# Nanobody substitutions against a DUF4920 domain protein

The target is a DUF4920 domain-containing protein from Gammaproteobacteria.

Target sequence: MNPRILTGLLAAAFLTNAALADDAVIRLSEPVSTTETHEDFGTELPESDTLHSLGSAISKLDQLTGQSLLIETEIQQVCQKKGCFFIARDGDAVARVRFQDYGFFIPTDSAGKTVKLAGTLERVELTPEQSAHFAEDLGQDAEAGGMAEFEYQIMATSVRIPRA

Starting nanobody, numbered sequentially rather than by an antibody scheme: QVQLQESGGGLVQAGGSLRLSCAASRSIPSIISENWYRQPPGMQRELVATITGGGNTNYADSVKGRFTISRDRARNTVYLQMNSLKPEDTGVYYCNAFVAVNGPYKQEDYWGQGTQVTVSS

In silico complex, binder last:
Amino acid sequence: MNPRILTGLLAAAFLTNAALADDAVIRLSEPVSTTETHEDFGTELPESDTLHSLGSAISKLDQLTGQSLLIETEIQQVCQKKGCFFIARDGDAVARVRFQDYGFFIPTDSAGKTVKLAGTLERVELTPEQSAHFAEDLGQDAEAGGMAEFEYQIMATSVRIPRA
Amino acid sequence: QVQLQESGGGLVQAGGSLRLSCAASRSIPSIISENWYRQPPGMQRELVATITGGGNTNYADSVKGRFTISRDRARNTVYLQMNSLKPEDTGVYYCNAFVAVNGPYKQEDYWGQGTQVTVSS
């Protein structure tokens, strides 16, 4: 009997490693400001006379191009590997929120929170491959959302996240 | 493909210092973060230090104040300065680059082969 063949297959106990998928919260950036009610990531959230909803900002995009905006929105989904982007939602309005220069990340357990952010909003054309990733990031079947030709992106410099 | 190569590991007495280097085979565009991980004997790999594309750093609590991550863009190299070493710091140290590879829509990890650090009592 050649034992090298049989013993090699028993190492398939690697199945136990898959069962231990990590659910831990990842926080790769320290907040720059912390109060009892919130944490600011990136820069401290600037003051503004005008607070936009995500939907309102998108509807006014042509007027607002190039301006840093204060936007209130819900976080639908956070990049689980590092917290290096999130998907914002306001009803049917959706945007990908990126962080300027990858200068900061947000906690990976931030989904479901209503946040304020400061950033610039733009419409970005998608390739077919990028359209498929867009649908996946929204939690949609690629067929249902895979033909989107555009997405909205926010390049954020500050995100204020409630502590509770 | 980008290849990462660690160097600078070795045997050192407790209280000593080492500097690890992680050289990339070419410039890496669109870096999300560069990271050092370690795998202590018989344990799972753990994150030790992070430097984001924009230069923000973060450290595991066990190494804060003793370890410093830094980047030299001209040399495509990331460093881990390790001071006041303890036997608990013993393990294989891996560098990692987490990069964006289709604008913001796809992310990939690049890993080095690892370098052994052994801290004797």
């Amino acid at each position: 009997m050649n034992p090298r063949i049989l013993t090699g297959l028993l190492a398939a106990a690697f199945l136990t490693n898959a069962a231990l998928a990590d659910d831990a919260v990842i926080r790769l950036s320290e907040p720059v400001s912390t109060t009892e009610t919130h944490e600011d990531f990136g820069t401290e959230l600037p003051e503004s006379d005008t607070l936009h909803s995500l939907g309102s900002a998108i509807s006014k995009l042509d007027q607002l191009t190039g301006q840093s905006l204060l936007i209130e929105t819900e976080i639908q989904q956070v990049c689980q590997k590092k917290g290096c982007f999130f998907i914002a939602r306001d009803g049917d309005a959706v945007a990908r929120v990126r962080f300027q220069d990858y200068g900061f990340f947000i906690p990976t357990d931030s989904a479901g929170k209503t946040v304020k952010l400061a950033g610039t909003l733009e419409r970005v054309e998608l390739t077919p491959e990028q359209s498929a990733h867009f649908a996946e990031d929204l939690g949609q079947d690629a067929e249902a959302g895979g033909m989107a030709e555009f997405e909205y992106q926010i390049m954020a410099t500050s995100v204020r996240i409630p502590r509770a | 493909q980008v290849q990462l190569q660690e160097s600078g590991g070795g045997l050192v007495q407790a209280g000593g210092s080492l500097r690890l280097s992680c050289a990339a085979s070419r410039s890496i565009p669109s870096i999300i973060s560069e990271n050092w991980y370690r795998q202590p004997p018989g344990m799972q790999r753990e994150l030790v230090a992070t430097i984001t594309g924009g230069g923000n750093t973060n450290y595991a609590d066990s190494v804060k104040g003793r370890f410093t991550i830094s980047r030299d863009r001209a040399r495509n190299t990331v460093y881990l300065q390790m001071n006041s070493l303890k036997p608990e710091d013993t393990g294989v140290y891996y560098c990692n680059a987490f990069v964006a590879v289709n604008g913001p829509y796809k992310q990939e990890d690049y890993w080095g082969q690892g370098t052994q650090v052994t801290v004797s009592s």

The structures and the effect of every substitution are inferred from computer predictions, not measured.

## CDR2 and the middle of CDR3

The first mutant, G54N in the binder's CDR2, gives a predicted loss against the starting design. The backbone of G54 hydrogen-bonds to the backbone of target D101 and Y102, whereas asparagine gives up both bonds and rests against target G103. New contacts from binder T50 and N58 to the target's R27–L28 stretch do not compensate. Glycine probably helps the two main chains approach closely, and the starting design remains the incumbent.

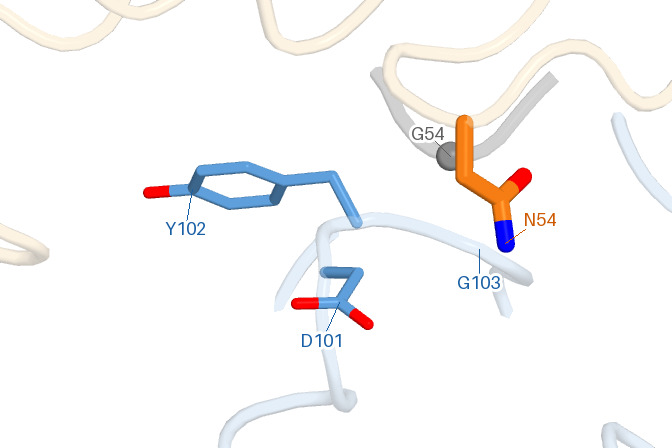
G54N near target D101, Y102 and G103, with the old side chain in gray, the new one in orange and target residues in blue. These views use one predicted model apiece and draw its polar contacts as dashes; the description keeps to bonds found in a majority of the models.

Y105A, in CDR3, brings a large predicted loss. The tyrosine lies among target R96, L126, Q130, H133 and E151, and hydrogen-bonds to E151 and Q153. Alanine reaches only H133, through a side-chain contact and a backbone hydrogen bond, while binder N102 rearranges its bonds to the nearby target helix. A methyl group is apparently too short for this largely polar site.

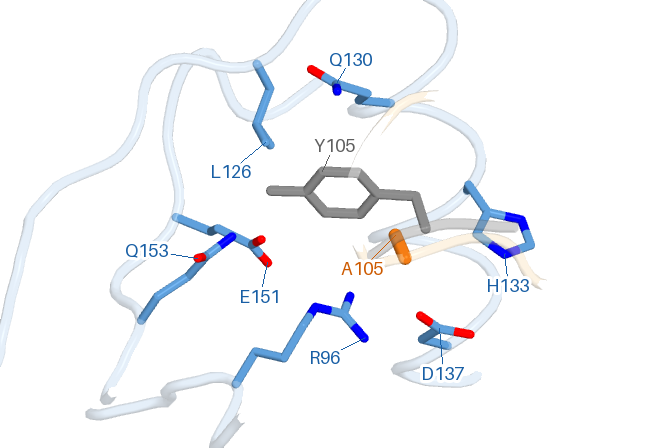
Y105A among target R96, L126, Q130, H133, E151 and Q153.

Back in CDR2, N58D also produces a large predicted loss. Asparagine sits against target L28, but aspartate loses that contact and puts a negative charge near target E30. The two side chains are almost the same size, so charge repulsion is a likelier cause than crowding.

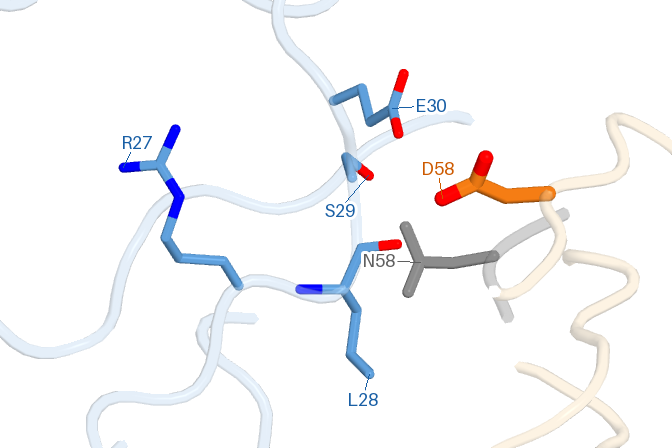
N58D beside target R27, L28, S29 and E30.

## The flanks of CDR3 and the neighbouring loops

With Q107F in CDR3, the result is a large predicted loss. The glutamine only grazes target F85, and although a second aromatic ring might seem a natural partner, the new phenylalanine cannot be placed reliably. The contacts therefore do not explain this result.

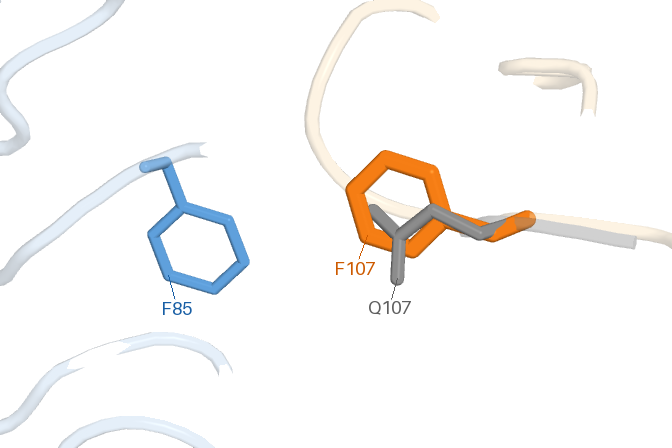
Q107F with target F85.

F98M, near the start of CDR3, comes out as a predicted loss. Both phenylalanine and methionine lie against target K81 and K82, so the partners are unchanged. Lysine has a long hydrocarbon stem beneath its charge, and a rigid ring may fit those stems better than a flexible chain does.

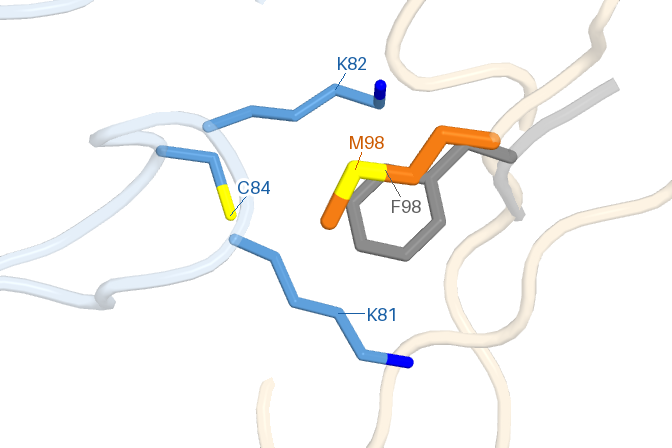
F98M next to target K81, K82 and C84.

A predicted loss follows from G53Q in CDR2. The glycine makes a main-chain hydrogen bond with target Y102. Glutamine still touches that residue, but the bond disappears, as does the one from binder G54 to Y102. Added contacts with target R27, L28 and C84 do not make up for this, which suggests that a side chain here disturbs a useful backbone pairing.

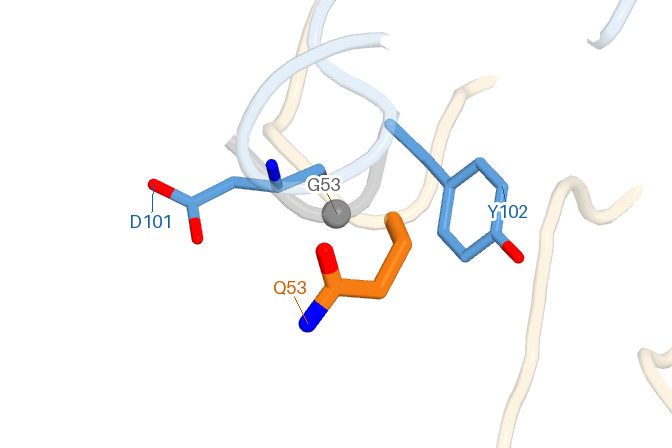
G53Q beside target D101 and Y102.

D109I, toward the end of CDR3, leads to a large predicted loss. The aspartate forms a salt bridge with target K81, which an uncharged isoleucine cannot do. Losing that pair is a plausible cause, although the isoleucine's modelled position is too uncertain to say what replaces it.

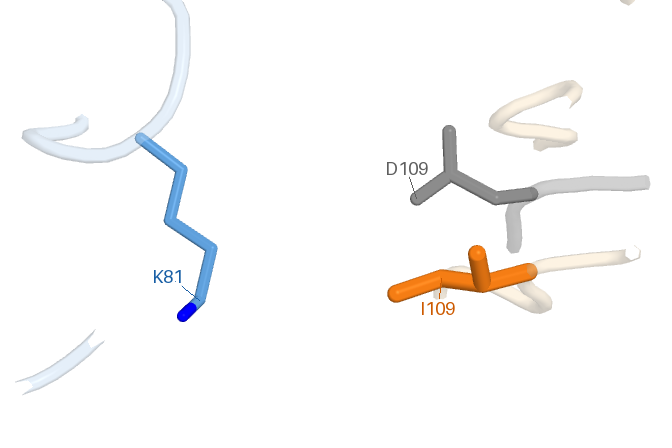
D109I with target K81.

In CDR1, S33L registers a predicted loss. Serine contacts only target F105, while leucine also reaches target L28 and K82. However, binder I32 loses its contact with target C84, and the salt bridge from binder D109 to target K81 breaks. The bulkier residue seems to win its own contacts at the expense of others.

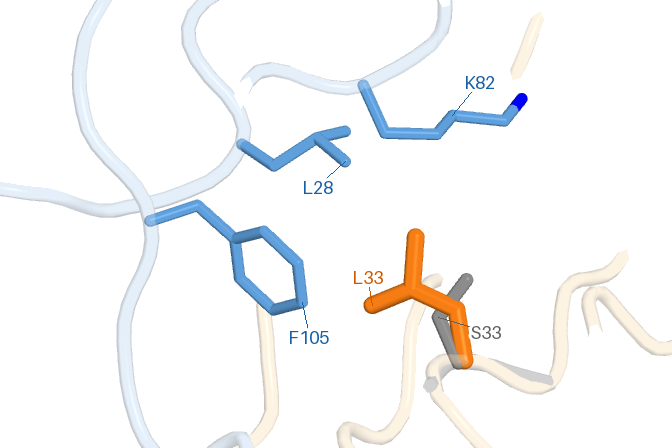
S33L among target L28, K82 and F105.

## The target's H133 helix and Y102 loop

K106E, in CDR3, yields a predicted gain. Lysine only brushes target H133, whereas glutamate lies against the histidine and hydrogen-bonds to it. The new carboxylate is also close to the negatively charged target E129, but the closer engagement of H133 appears to outweigh any repulsion. This mutant becomes the incumbent.

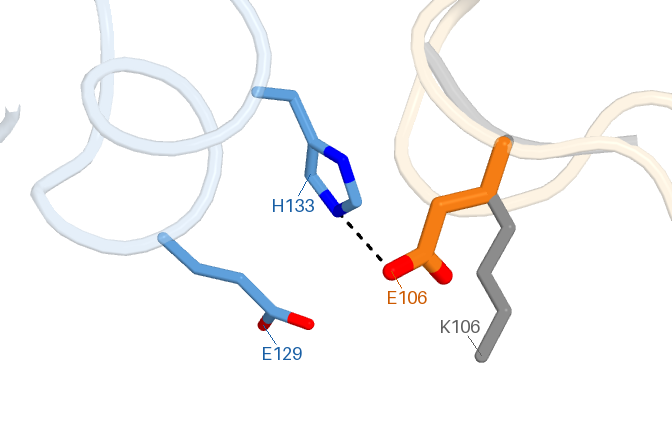
K106E near target E129 and H133.

On that background, T52N in CDR2 adds a further predicted gain. Threonine hydrogen-bonds to the backbone of target Y102 and touches target F105. Asparagine keeps both interactions, and also contacts target G103 and bonds to its backbone. An amide can both donate and accept hydrogen bonds, which probably suits this exposed main chain well enough to offset a lost bond from binder G54 to target Y102. The incumbent now carries T52N and K106E.

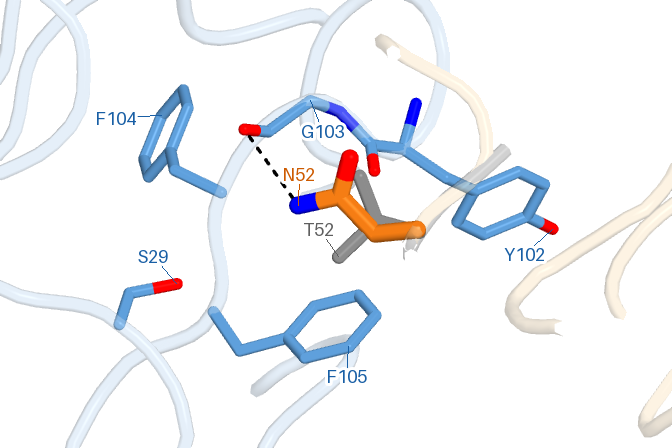
T52N beside target Y102, G103, F104 and F105.

Changing the same position again, N52E, causes a large predicted loss. Glutamate stays in contact with target F105 but trades the bonds to the Y102 and G103 backbone for one to target S29. Binder G54 and N58 pick up hydrogen bonds without rescuing the mutant. Glutamate is longer and its carboxylate cannot donate a hydrogen bond, so it is likely a poor match for the loop.

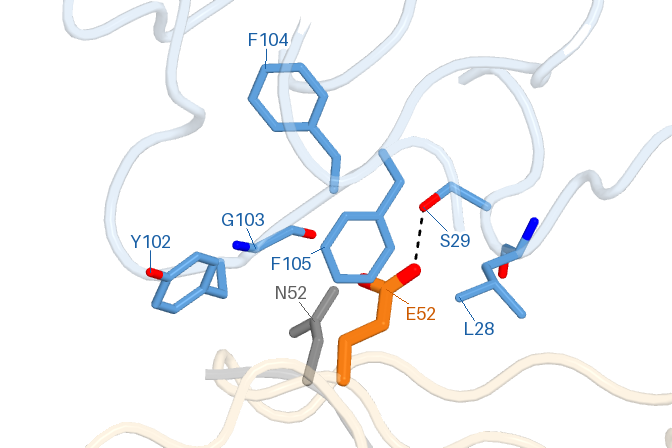
N52E with target S29, Y102, G103 and F105.

N52Y likewise ends in a large predicted loss. Tyrosine touches target L28 and F105 and hydrogen-bonds to the backbone of L28 and S29, leaving Y102 and G103 behind. Binder G54 regains its bond to target Y102, but G53 loses its own, and binder N58 comes away from target L28. Together with glutamate, this suggests that position 52 needs a compact residue bonding to the Y102 loop.

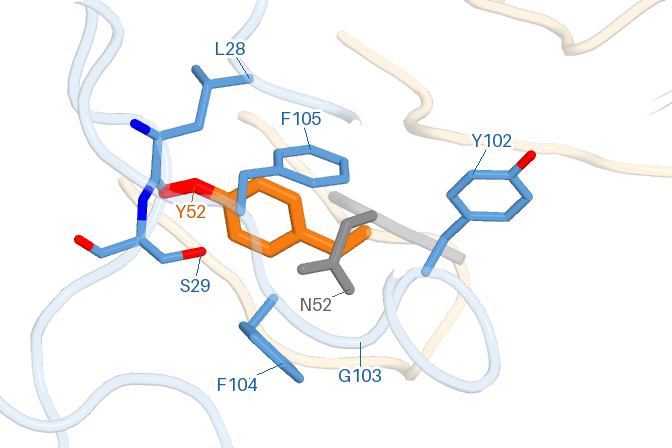
N52Y with target L28, S29, Y102, G103 and F105.

For Y105P in CDR3, the predicted loss is large. Proline touches target R96 and H133 but gives up the tyrosine's other contacts, including the hydrogen bonds to target E151 and Q153. The adjacent binder P104 also separates from R96. Like alanine, proline probably lacks the necessary reach, and it may constrain the loop as well.

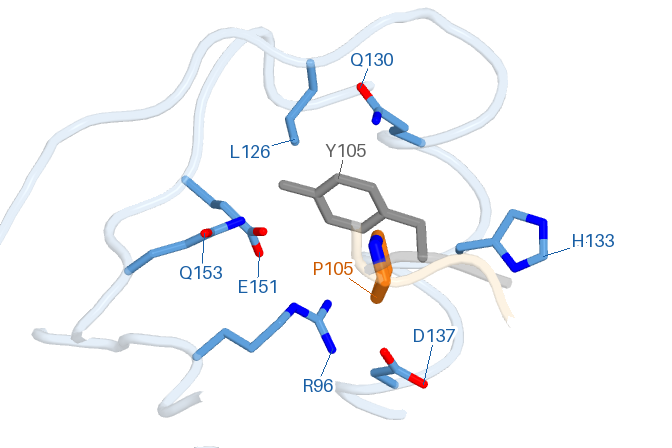
Y105P among target R96, L126, Q130, H133, E151 and Q153.

Next door, E106G gives a predicted loss. Glycine keeps only a marginal contact with target H133, where glutamate lies against that residue and hydrogen-bonds to it. A new backbone bond from binder Y105 to H133 is not enough to compensate. The benefit of K106E thus seems to come at least partly from what glutamate contributes, beyond the removal of lysine.

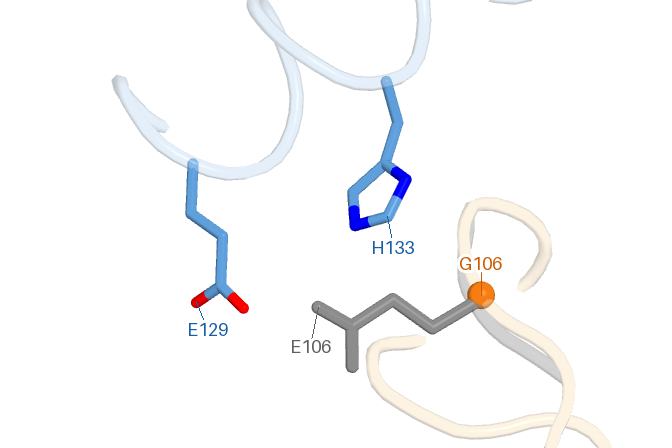
E106G near target E129 and H133.

G53M, in CDR2, results in a large predicted loss. As with glutamine, the main-chain bond to target Y102 gives way to a simple contact. This time binder G54 also loses its bond to target D101, and binder D109 its salt bridge to target K81. Since a polar and a nonpolar replacement both fare worse, the likely problem is putting a long side chain here.

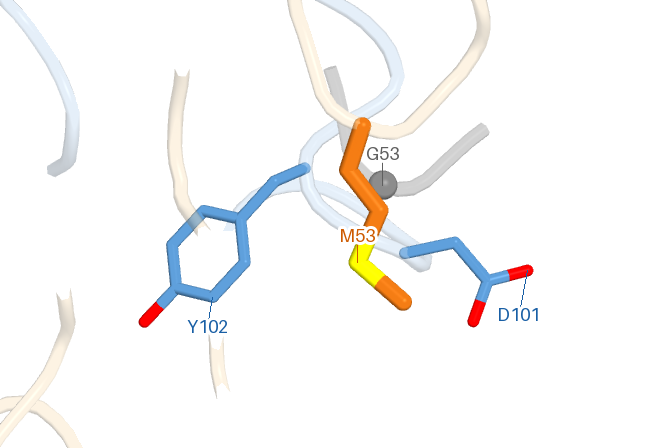
G53M beside target D101 and Y102.

## Side-chain sites at target K81, E151 and L28

Enlarging a CDR3 ring with F98W produces a predicted loss. Tryptophan rests on target K81 and K82 just as phenylalanine does, so the contacts offer no clear explanation. With methionine also falling short, phenylalanine may simply have the best size and shape of the three.

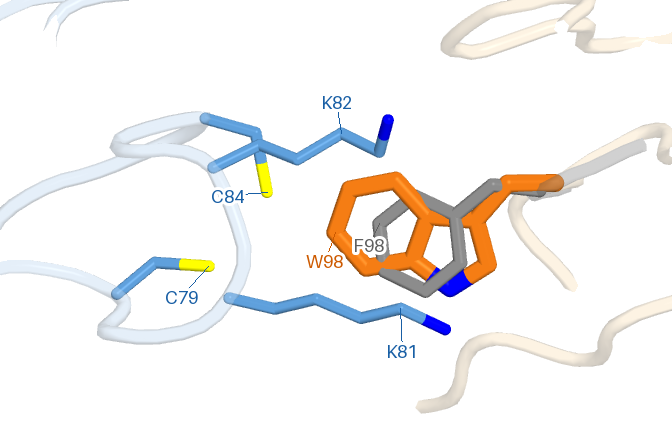
F98W next to target C79, K81, K82 and C84.

Y105Q, in CDR3, leaves the prediction essentially unchanged. Glutamine retains contact with target R96, Q130, H133 and E151, including a hydrogen bond to E151, while letting go of L126 and Q153. Binder A100 also loses touch with target Y102. Set beside alanine and proline, this implies that reach and a polar tip matter more than an aromatic ring. The incumbent keeps its tyrosine.

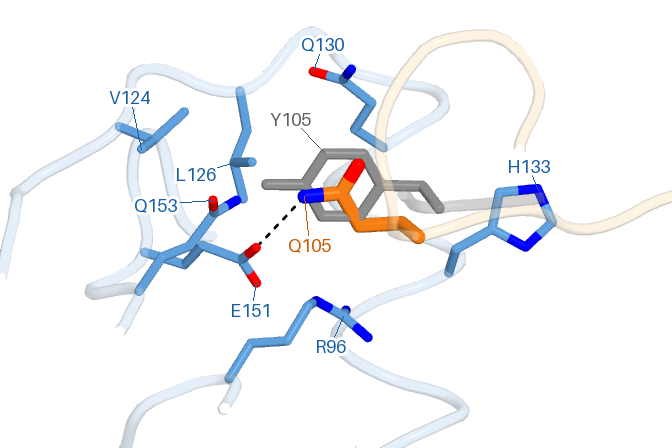
Y105Q among target R96, L126, Q130, H133, E151 and Q153.

T50M, in CDR2, delivers a predicted gain. Threonine hardly reaches target L28, whereas methionine settles against both L28 and target F105, and binder N58 gains a hydrogen bond to the L28 backbone. A longer, flexible, nonpolar side chain plausibly fills the space beside these two hydrophobic residues without displacing its neighbours. This substitution is kept.

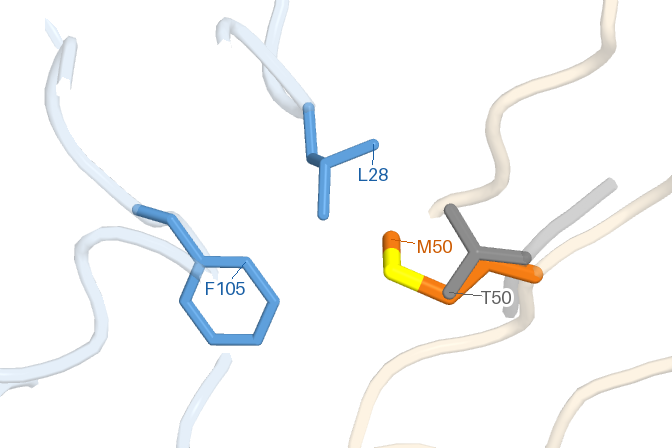
T50M with target L28 and F105.

## The whole interface

The best design overall combines T50M, T52N and K106E. It shows a large predicted gain over the starting nanobody, and its interface is modelled with confidence.

Final sequence: QVQLQESGGGLVQAGGSLRLSCAASRSIPSIISENWYRQPPGMQRELVAMINGGGNTNYADSVKGRFTISRDRARNTVYLQMNSLKPEDTGVYYCNAFVAVNGPYEQEDYWGQGTQVTVSS

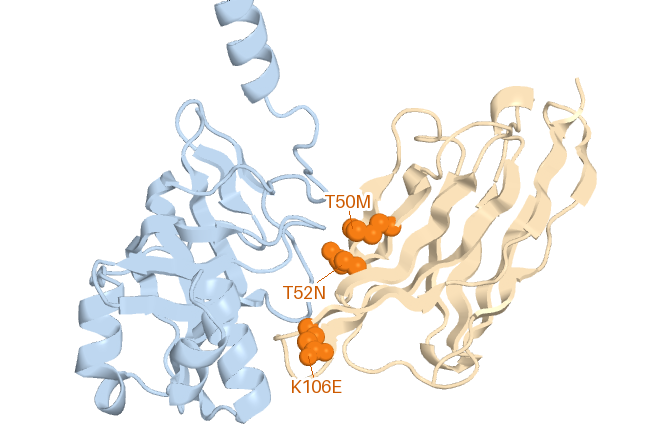
The final complex, with the target in pale blue, the binder in pale orange and the side chains changed by T50M, T52N and K106E as orange spheres.

In CDR2, the predictions favor close backbone pairing with the target's D101–G103 loop, using glycines at binder positions 53 and 54 and a short amide at 52. They also favor methionine at 50, against the hydrophobic patch of target L28 and F105, and a neutral asparagine at 58.

In CDR3, they favor phenylalanine at 98 against target K81 and K82, aspartate at 109 to pair with K81, and glutamate at 106 to engage target H133. Binder position 105 appears to need a side chain long and polar enough to hydrogen-bond to target E151, with tyrosine and glutamine serving about equally.

The changes to avoid, on these predictions, are replacing the binder's glycines at 53 and 54, lengthening the side chain at 52 beyond asparagine, placing an acid at 58 near target E30, and putting a short residue at 105. Bulky hydrophobic residues at 33, 107 and 109 are also disfavored. Across this interface, a new contact seems most useful when it leaves the K81 salt bridge and most of the CDR2 backbone pairing intact.